Engineer: How does a nanobody grip a largely helical surface where exposed hydrophobic side chains lie among lysines and acids? The target is a bacterial NadR/Ttd14 AAA domain-containing protein.

Target: MLDKINKRVVLAGGPSTGKTSIINKLKSKNFCCFDEAAREILDKFKLKGLEFKNDPYEISNEIFIKRDIDYNKANLLKCKKNVVFYDRGIHEITAYLNSINMSSDYWNNLPKKYIYDLIFIFNPWEEIYTKDENRIENFSDAKKISPFIHRVYEESGINLIEVPNIGINERINFILKNT

Starting nanobody: QVQLQESGGGLVAAGGSLRLSCAASGNTSGIILIGWYRQAPGKERELVASIHRRDLAYYADSVKGRFTISRDNAKNTVYLAMASLKPEDTAVYYCAAWDLDNDYFSLTDPRSYNYWGQGTQVTVSS

Structure prediction before any mutation:
């Protein structure tokens, strides 16, 4: 049964929350991990003079394609402990669009076709928040989006666990214990 | 293995219309995207349009509003409806597919796609 289906585990939450450090640590422990899709795509659009707030649907389409590929790749991998970790999930595209009043029937219904097994929520934590030039968010924006992220996953009925604001090694242990 | 076969190319007057077809056969269950690239003489291949299996479509700026990509799952066929054709649209049009066996994805990089058709010529006369 070990190679039957990989458990899909999402690390959800706002930007620059230490999730990258967590993902890198999980990789160093030989876990299957999929990196954040948005940074490279946002960088590409910024170089073209497009801001995410000005063209959110086009950018969301590209982020979705990458996250859909990663979602489906989980069925093709032989992964340690039959688990795969995602740096954000498809549902967070809907959360972002809702947070800027760009909701649509398409984006509200699309996440229903995707089933993650477990969501770890990283809440805003001012001491570790870092403003990234290539991101359109800051700490205030991270706090704004957090309830929308909670809502899209709660409405999906997916098991949702909040990650405590503790040190990086303790967060890794918490995540692995609860996976 | 996936095989792609284009059809529907030809000669058409400026302002006219054509519909290209790309029939996919073989083990198509892993295909995420099918798209159309074109290559004019002396030019690099460029992405014209693509369609995701969830029906999300992409169009190059040069064809937005004139071209429509669609698919028929029952026939494993992708269509490119081309309207208001211009001489600048003259090129060989290639169908390409991106499959989950691939370790590298880039929407607009032709090196990212692992299956290609033989191409169909579209010529738009003045």
């Amino acid at each position: 049964m070990l190679d039957k289906i990989n458990k899909r585990v999402v690390l959800a939450g706002g930007p620059s929350t230490g999730k990258t450090s967590i993902i890198n640590k999980l990789k160093s422990k030989n876990f299957c991990c999929f990196d954040e899709a948005a940074r490279e795509i946002l960088d590409k659009f910024k170089l073209k003079g497009l801001e995410f707030k000005n063209d959110p649907y086009e950018i969301s389409n590209e982020i979705f394609i990458k996250r859909d590929i990663d979602y489906n790749k989980a069925n093709l991998l032989k992964c340690k402990k039959n688990v795969v970790f995602y740096d954000r999930g498809i549902h967070e595209i809907t959360a972002y669009l809702n947070s800027i009043n760009m909701s649509s029937d398409y984006w509200n219904n699309l996440p229903k076709k995707y089933i993650y097994d477990l969501i770890f929520i990283f809440n805003p934590w001012e001491e570790i928040y870092t403003k990234d030039e290539n991101r359109i968010e800051n700490f205030s924006d991270a706090k704004k989006i957090s309830p929308f992220i909670h809502r899209v996953y709660e409405e999906s009925g997916i098991n949702l666990i909040e990650v405590p604001n503790i040190g990086i090694n303790e967060r890794i242990n918490f995540i692995l214990k609860n996976t | 293995q996936v095989q792609l076969q284009e059809s529907g190319g030809g000669l058409v007057a400026a302002g006219g219309s054509l519909r290209l077809s790309c029939a996919a056969s073989g083990n198509t269950s892993g295909i995420i995207l099918i798209g159309w690239y074109r290559q004019a003489p002396g030019k690099e291949r460029e992405l014209v349009a693509s369609i995701h299996r969830r029906d999300l479509a992409y169009y190059a700026d040069s064809v937005k509003g004139r071209f429509t990509i669609s698919r028929d799952n029952a026939k494993n066929t992708v269509y490119l409806a081309m309207a208001s054709l211009k001489p600048e649209d003259t090129a060989v049009y290639y169908c390409a597919a991106w499959d989950l066996d691939n370790d590298y994805f880039s929407l607009t990089d032709p090196r990212s796609y692992n299956y290609w058709g033989q191409g169909t010529q579209v010529t738009v006369s003045s």

Analyst: It must cover the greasy parts without stranding charges. Initially, binder Ile32, Leu33, Trp98, Leu100 and Phe105 cover target Ile65 and Ile69, while CDR2 meets target Phe64, Asp68 and Asn72. Numbering is sequential, not an antibody scheme, and all mutations are in the binder. Every structure and binding outcome here is a computational estimate, not a measurement.

Engineer: Can I order alanine 57 to proline with phenylalanine 105 to tyrosine without losing binding?

Analyst: No, predicted binding drops sharply. Ala57 has no steady contact, whereas Phe105 rests on target Ile65 and Ile69. The variant has no reliable pose, so backbone strain from proline or a poorly accommodated hydroxyl are only guesses.

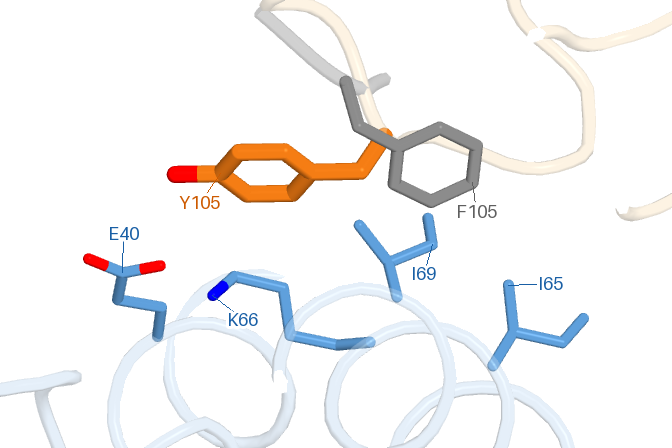
Phenylalanine 105 to tyrosine near target Ile65 and Ile69, with the old side chain gray, the new orange and target residues blue. Only one of the repeated predictions is pictured each time, with dashes for its possible hydrogen bonds; only those that persist from model to model count as bonds in the text.

Engineer: With arginine 54 to lysine and leucine 56 to valine, does it hold on as well?

Analyst: No, it is predicted to hold less well. Both CDR2 positions keep target Phe64, but Lys54 loses target Lys113 and the hydrogen bond to Tyr114, and Val56 loses target Tyr106, perhaps through shorter reach. Binder Asp103 also loses its salt bridge to target Lys73.

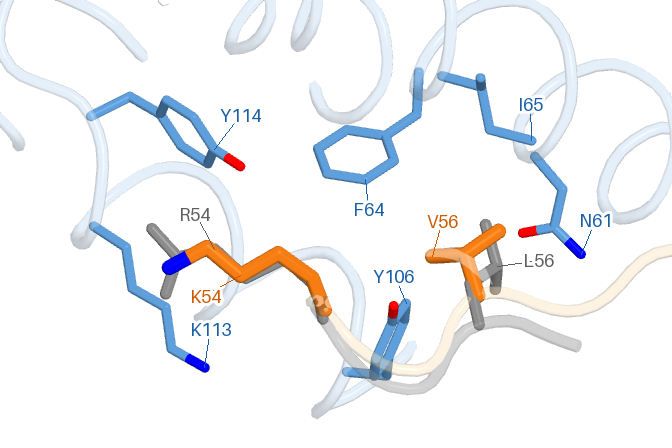
Arginine 54 to lysine and leucine 56 to valine, near target Phe64, Tyr106 and Tyr114.

Engineer: Would one anticipate a drop in predicted binding from leucine 33 to glutamate, leucine 56 to valine and asparagine 102 to glutamate?

Analyst: Yes, predicted binding is much weaker, and no dependable pose emerges. Leu33 lies against target Ile65, where burying a charge could be costly, but the mutations cannot be separated.

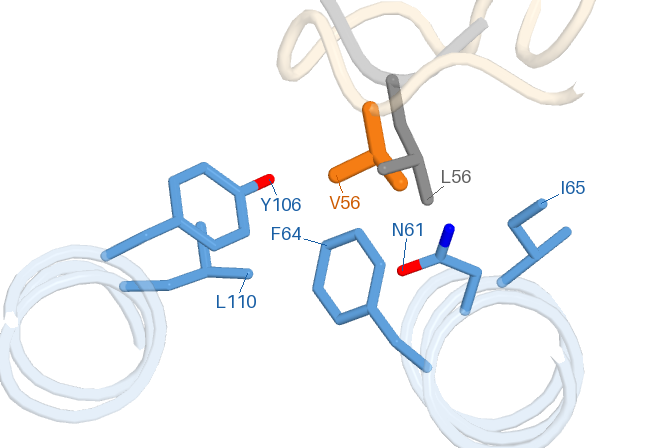
Leucine 56 to valine, near target Asn61, Phe64 and Tyr106.

Engineer: Tighter or looser after arginine 53 to histidine and arginine 111 to lysine?

Analyst: Tighter, by prediction, and both carry forward. In CDR2, His53 trades a hydrogen bond to target Asn72 for one to Asp68 and lies against that aspartate, which may suit a compact polar ring. Binder Arg54 gains target Leu110. Position 111 has no steady contact either way.

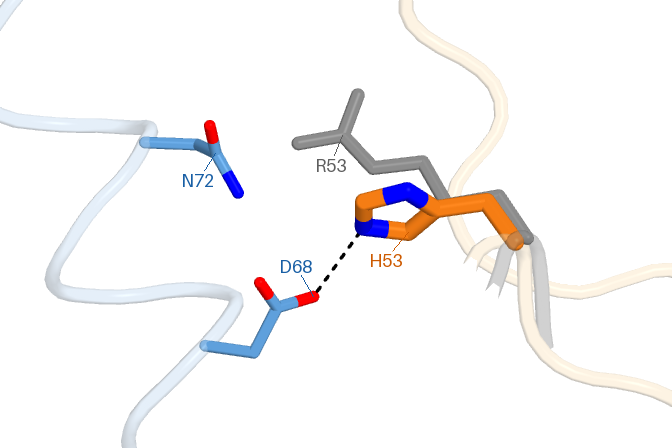
Arginine 53 to histidine, near target Asp68 and Asn72.

Engineer: Does arginine 54 to tryptophan with aspartate 101 to proline bind more tightly than the best design so far?

Analyst: No, modelled binding is weaker. Trp54 keeps the hydrogen bond to target Tyr114 but leaves Phe64 and Leu110. Pro101, like the aspartate, makes no steady contact, yet may reshape CDR3, since neighbouring Leu100 loses its backbone hydrogen bond to target Lys73.

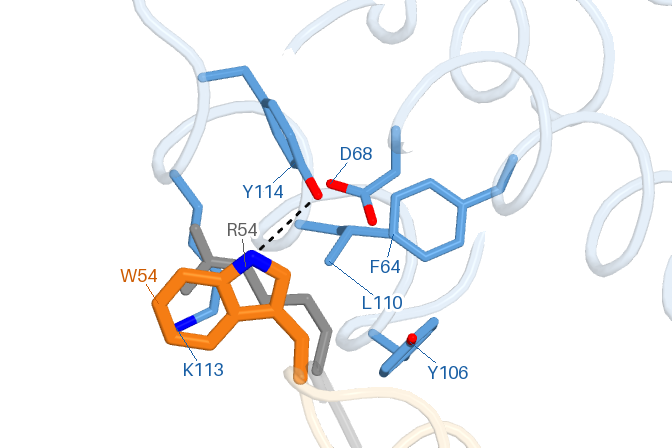
Arginine 54 to tryptophan, near target Phe64, Lys113 and Tyr114.

Engineer: Can I safely order leucine 33 to isoleucine, histidine 53 to arginine and tryptophan 98 to leucine?

Analyst: No, binding is expected to fall steeply, with no trustworthy pose. Leu33 only grazes target Ile65, but His53 bonds to target Asp68 and Trp98 covers target Ile69, so removing both rings plausibly weakens two supports.

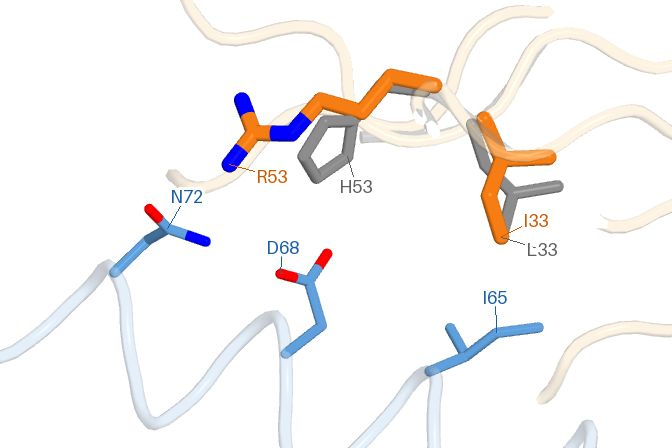
Histidine 53 to arginine and leucine 33 to isoleucine, near target Ile65, Asp68 and Asn72.

Engineer: Does the grip survive isoleucine 32 to phenylalanine and leucine 107 to phenylalanine?

Analyst: The predicted grip is far poorer. Phe32 spreads from target Ile69 to Asp68 and Asn72, and Phe107 adds target Ile65 to Glu62. However, binder His53 stops packing against Asp68 and Arg54 leaves target Leu110, suggesting that the added bulk disturbs CDR2.

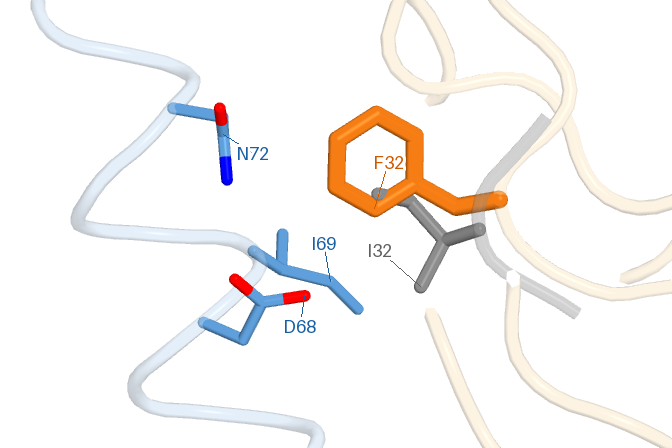
Isoleucine 32 to phenylalanine, near target Asp68, Ile69 and Asn72.

Engineer: Should I anticipate a drop in predicted binding from alanine 57 to valine, aspartate 101 to leucine and serine 106 to glycine?

Analyst: No, predicted binding improves, and all three are kept. Previously without steady contacts, position 101 now meets target Leu76, a natural hydrophobic partner, and 106 brushes target Lys44, while 57 stays clear. Binder Trp98 gains target Ile65, and Phe105 gains target Ile41 and Lys66, although binder His52 and Leu100 lose some packing. CDR3 appears to resettle.

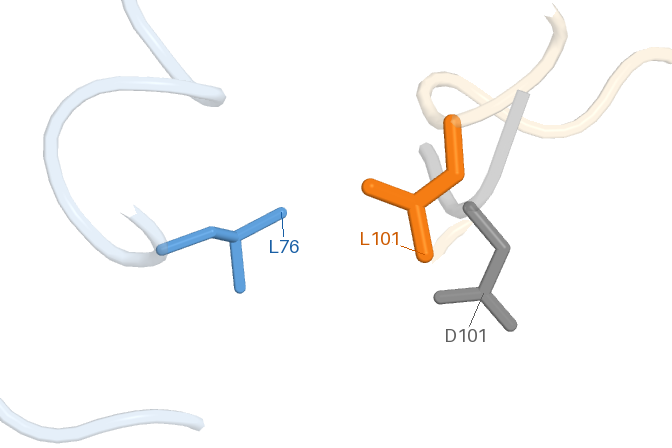
Aspartate 101 to leucine, near target Leu76.

Engineer: Tighter or looser with tryptophan 98 to phenylalanine and leucine 100 to tryptophan?

Analyst: Neither, really, in the prediction, so they are not kept. Phe98 retains target Ile69 but loses Ile65, while Trp100 firms up light contacts with target Asn72, Lys73 and Leu76. Gains and losses, here and nearby, may cancel.

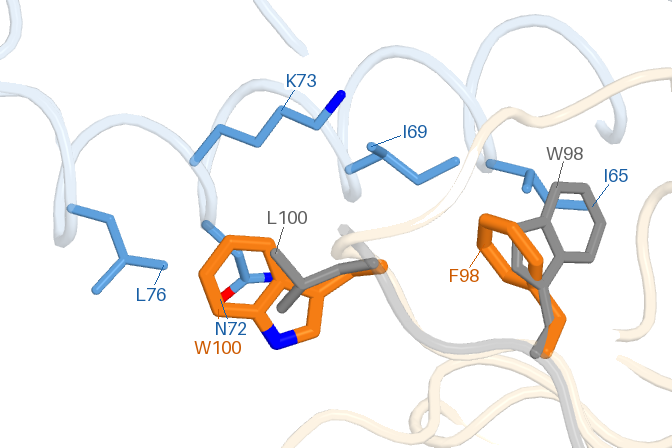
Leucine 100 to tryptophan and tryptophan 98 to phenylalanine, near target Ile69, Lys73 and Leu76.

Engineer: Is binding tighter with arginine 54 to leucine and tryptophan 98 to glutamate?

Analyst: No, it is computed to be far weaker, without a credible pose. Leucine lacks arginine's hydrogen-bonding tip, and glutamate would bring charge to target Ile65 and Ile69. Either could hurt.

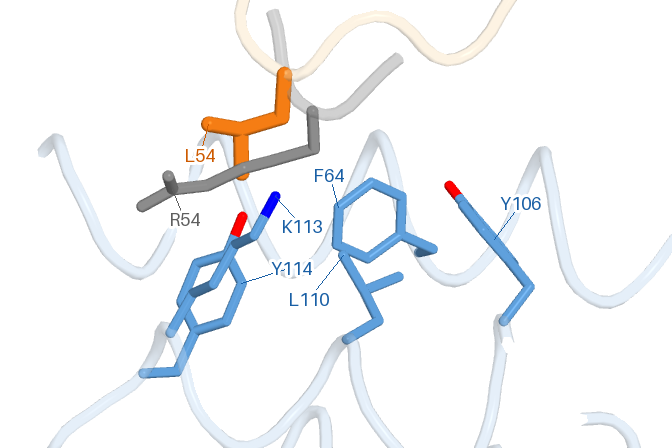
Arginine 54 to leucine, near target Phe64, Lys113 and Tyr114.

Engineer: Can I order leucine 56 to valine and phenylalanine 105 to arginine without worry?

Analyst: No, a large loss of binding is expected. Val56 keeps leucine's partners this time, but Arg105 abandons target Ile41, Ile65, Lys66 and Ile69. That greasy, lysine-flanked patch probably disfavors a positive charge.

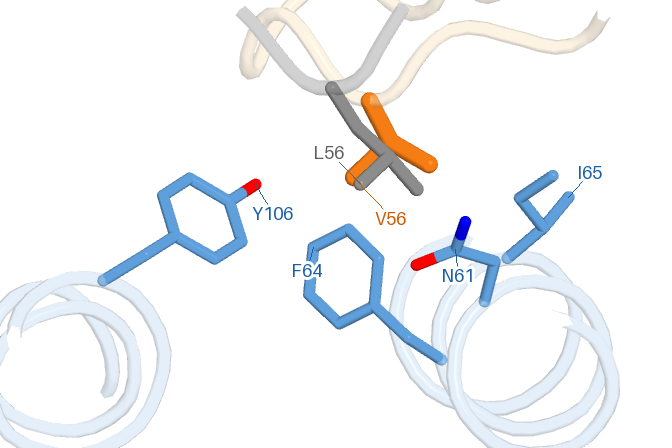
Leucine 56 to valine, near target Asn61, Phe64 and Tyr106.

Engineer: Does it hold as well with leucine 56 to threonine and leucine 100 to methionine?

Analyst: No, its modelled hold is much weaker. Thr56 keeps its partners and adds hydrogen bonds to target Asn61 and Tyr106, while Met100 sits closer against target Ile69, Asn72 and Leu76. The contacts do not explain this loss.

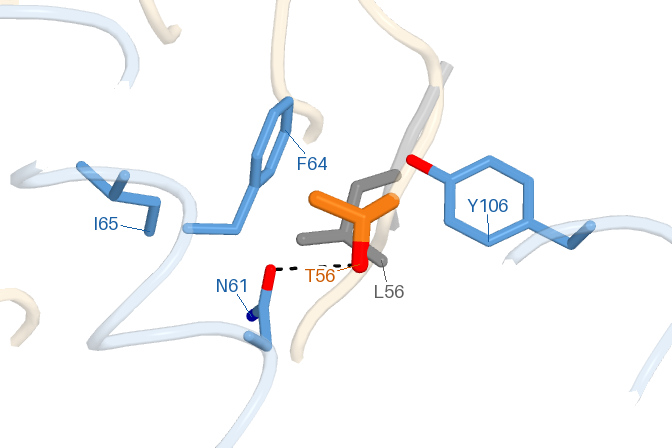
Leucine 56 to threonine, near target Asn61, Phe64 and Tyr106.

Engineer: Would one anticipate a loss from phenylalanine 105 to tyrosine and leucine 107 to asparagine?

Analyst: Yes, a large one is predicted, and the pose is uncertain. Phe105 covers target isoleucines and Leu107 leans on target Glu62, so added polarity may make both positions harder to bury.

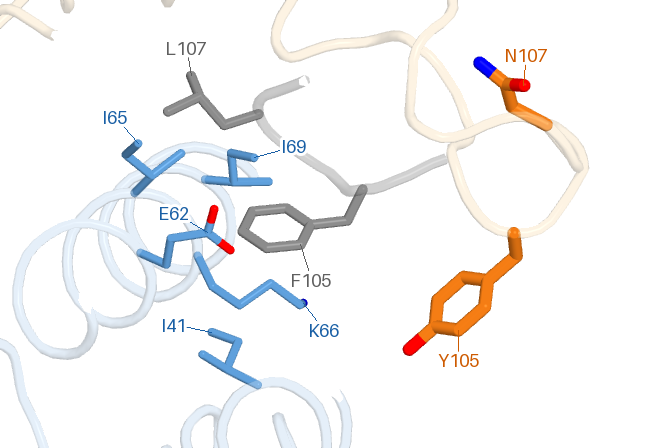
Phenylalanine 105 to tyrosine and leucine 107 to asparagine, laid onto the earlier pose near target Glu62, Ile65 and Ile69.

Engineer: Tighter or looser after isoleucine 32 to lysine and leucine 107 to isoleucine?

Analyst: Far looser, as modelled. In CDR1, Lys32 gives up target Ile69 and merely skims Asn72. Ile107 gains target Ile65 and a backbone hydrogen bond to Glu62, but binder Trp98, Leu101 and Phe105 all lose hydrophobic contacts, which may outweigh that.

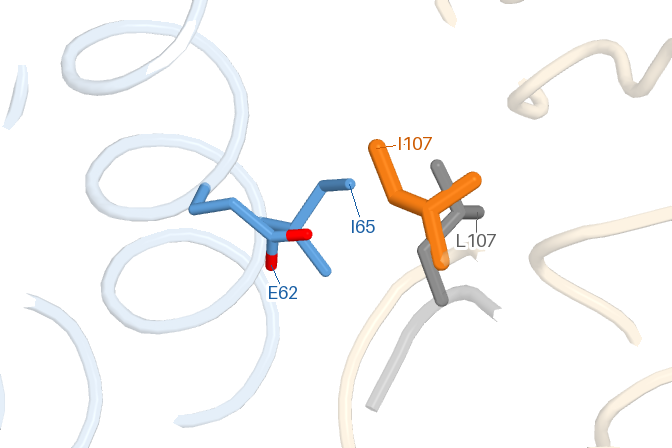
Leucine 107 to isoleucine, near target Glu62 and Ile65.

Engineer: Does leucine 33 to methionine with tyrosine 104 to methionine bind more tightly than the best design so far?

Analyst: Yes, predicted binding is tighter, and both carry forward. Met33 settles onto target Ile65, which leucine only grazes. Where tyrosine has no steady contact, Met104 meets target Glu62, Ile65, Lys66 and Ile69, with a backbone hydrogen bond to Lys44. Flexible nonpolar chains may fit this helix well. Binder Phe105 cedes much of its packing, and Leu107 gains a backbone hydrogen bond to target Glu62.

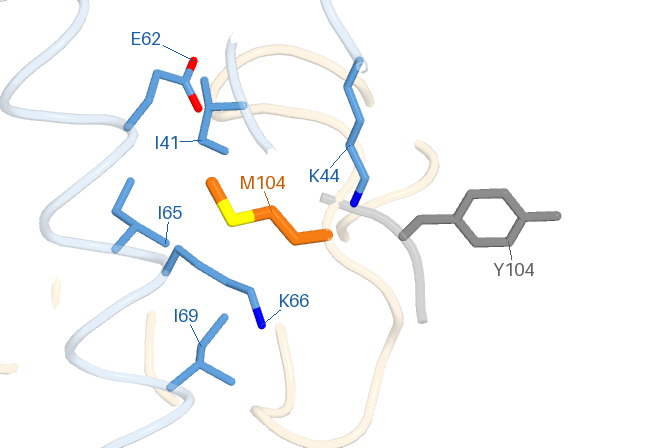
Tyrosine 104 to methionine, with the old binder laid onto the new pose near target Lys44, Ile65 and Ile69.

Engineer: Can I order arginine 54 to isoleucine and tryptophan 98 to leucine without losing binding?

Analyst: No, computed binding drops heavily. Ile54 still packs but loses the backbone hydrogen bond to target Tyr106. Leu98 leaves target Ile65 and scarcely reaches Ile69, so it may be too small.

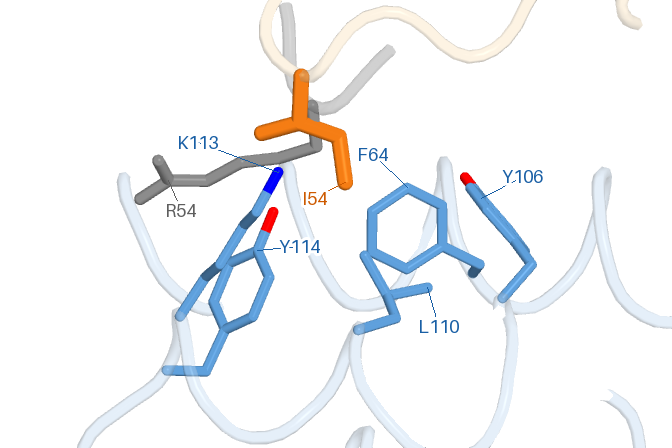
Arginine 54 to isoleucine, near target Phe64, Tyr106 and Tyr114.

Engineer: Does it hold as well with leucine 100 to tyrosine and methionine 104 to isoleucine?

Analyst: No, it is expected to hold less well. Tyr100 extends from target Lys73 to Ile69, Asn72 and Leu76, but Ile104 loses target Glu62 and Ile65, perhaps because the branched chain lacks methionine's reach.

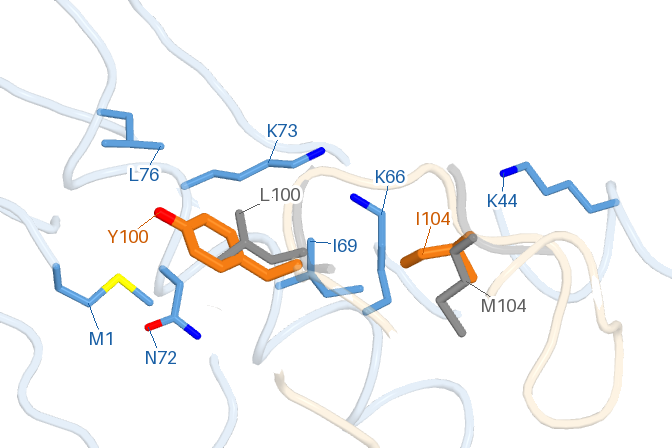
Methionine 104 to isoleucine and leucine 100 to tyrosine, near target Lys66, Ile69 and Lys73.

Engineer: Would one anticipate a drop in modelled binding from leucine 101 to glycine, methionine 104 to arginine and leucine 107 to phenylalanine?

Analyst: Yes, modelled binding is far weaker. Gly101 leaves target Leu76, Arg104 keeps none of methionine's contacts, and Phe107 loses the backbone hydrogen bond to target Glu62. Extra packing by binder Leu100 apparently cannot replace that coverage.

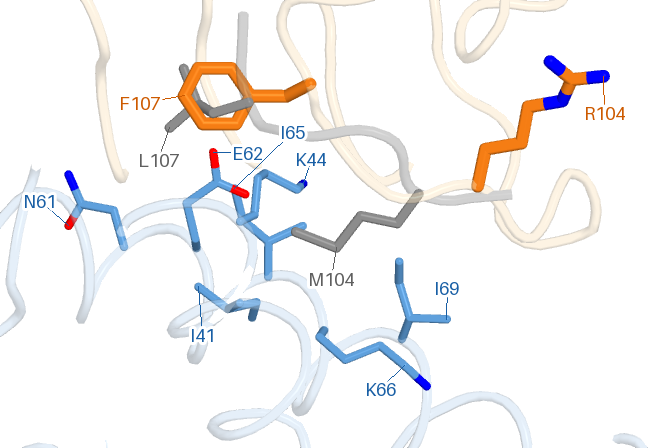
Methionine 104 to arginine and leucine 107 to phenylalanine, near target Glu62, Ile65 and Lys66.

Engineer: Which design is best overall?

Analyst: The one carrying Met33, His53, Val57, Leu101, Met104, Gly106 and Lys111. It is predicted to bind far better than the start, with a confidently modelled interface.

Final nanobody: QVQLQESGGGLVAAGGSLRLSCAASGNTSGIIMIGWYRQAPGKERELVASIHHRDLVYYADSVKGRFTISRDNAKNTVYLAMASLKPEDTAVYYCAAWDLLNDMFGLTDPKSYNYWGQGTQVTVSS

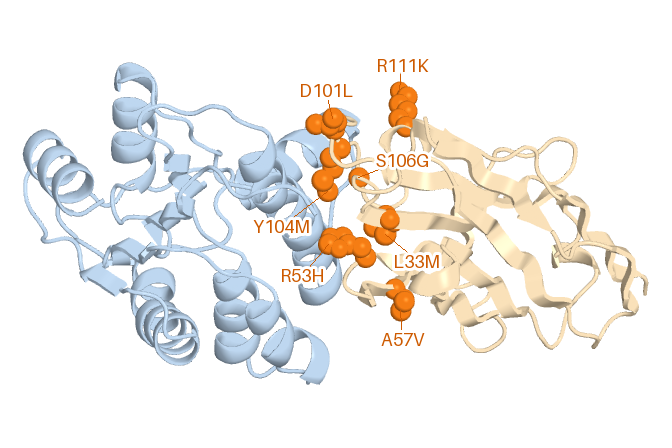
The final complex, with the target pale blue, the binder pale orange and side chains that differ from the start as orange spheres.

Engineer: So what does this target want from a binder?

Analyst: The mutations come in groups, so preferences at single positions are inferences. The predictions favor nonpolar cover over target Ile65 and Ile69, from compact Ile32, broad Trp98, flexible Met33 and Met104, and Leu107, with Leu101 extending to target Leu76. In CDR2, they favor His52 and His53 hydrogen-bonding to target Asp68, with long Arg54 and hydrophobic Leu56 against target Phe64. Target Lys48 takes a backbone hydrogen bond from binder Phe105 and a salt bridge from binder Asp109.

They disfavor variants with charge at binder positions 32, 33, 98, 104 or 105, leucine at 98, tyrosine at 105, phenylalanine at 107, or any replacement tried at 54 or 56. Extra contacts alone do not ensure better predicted binding.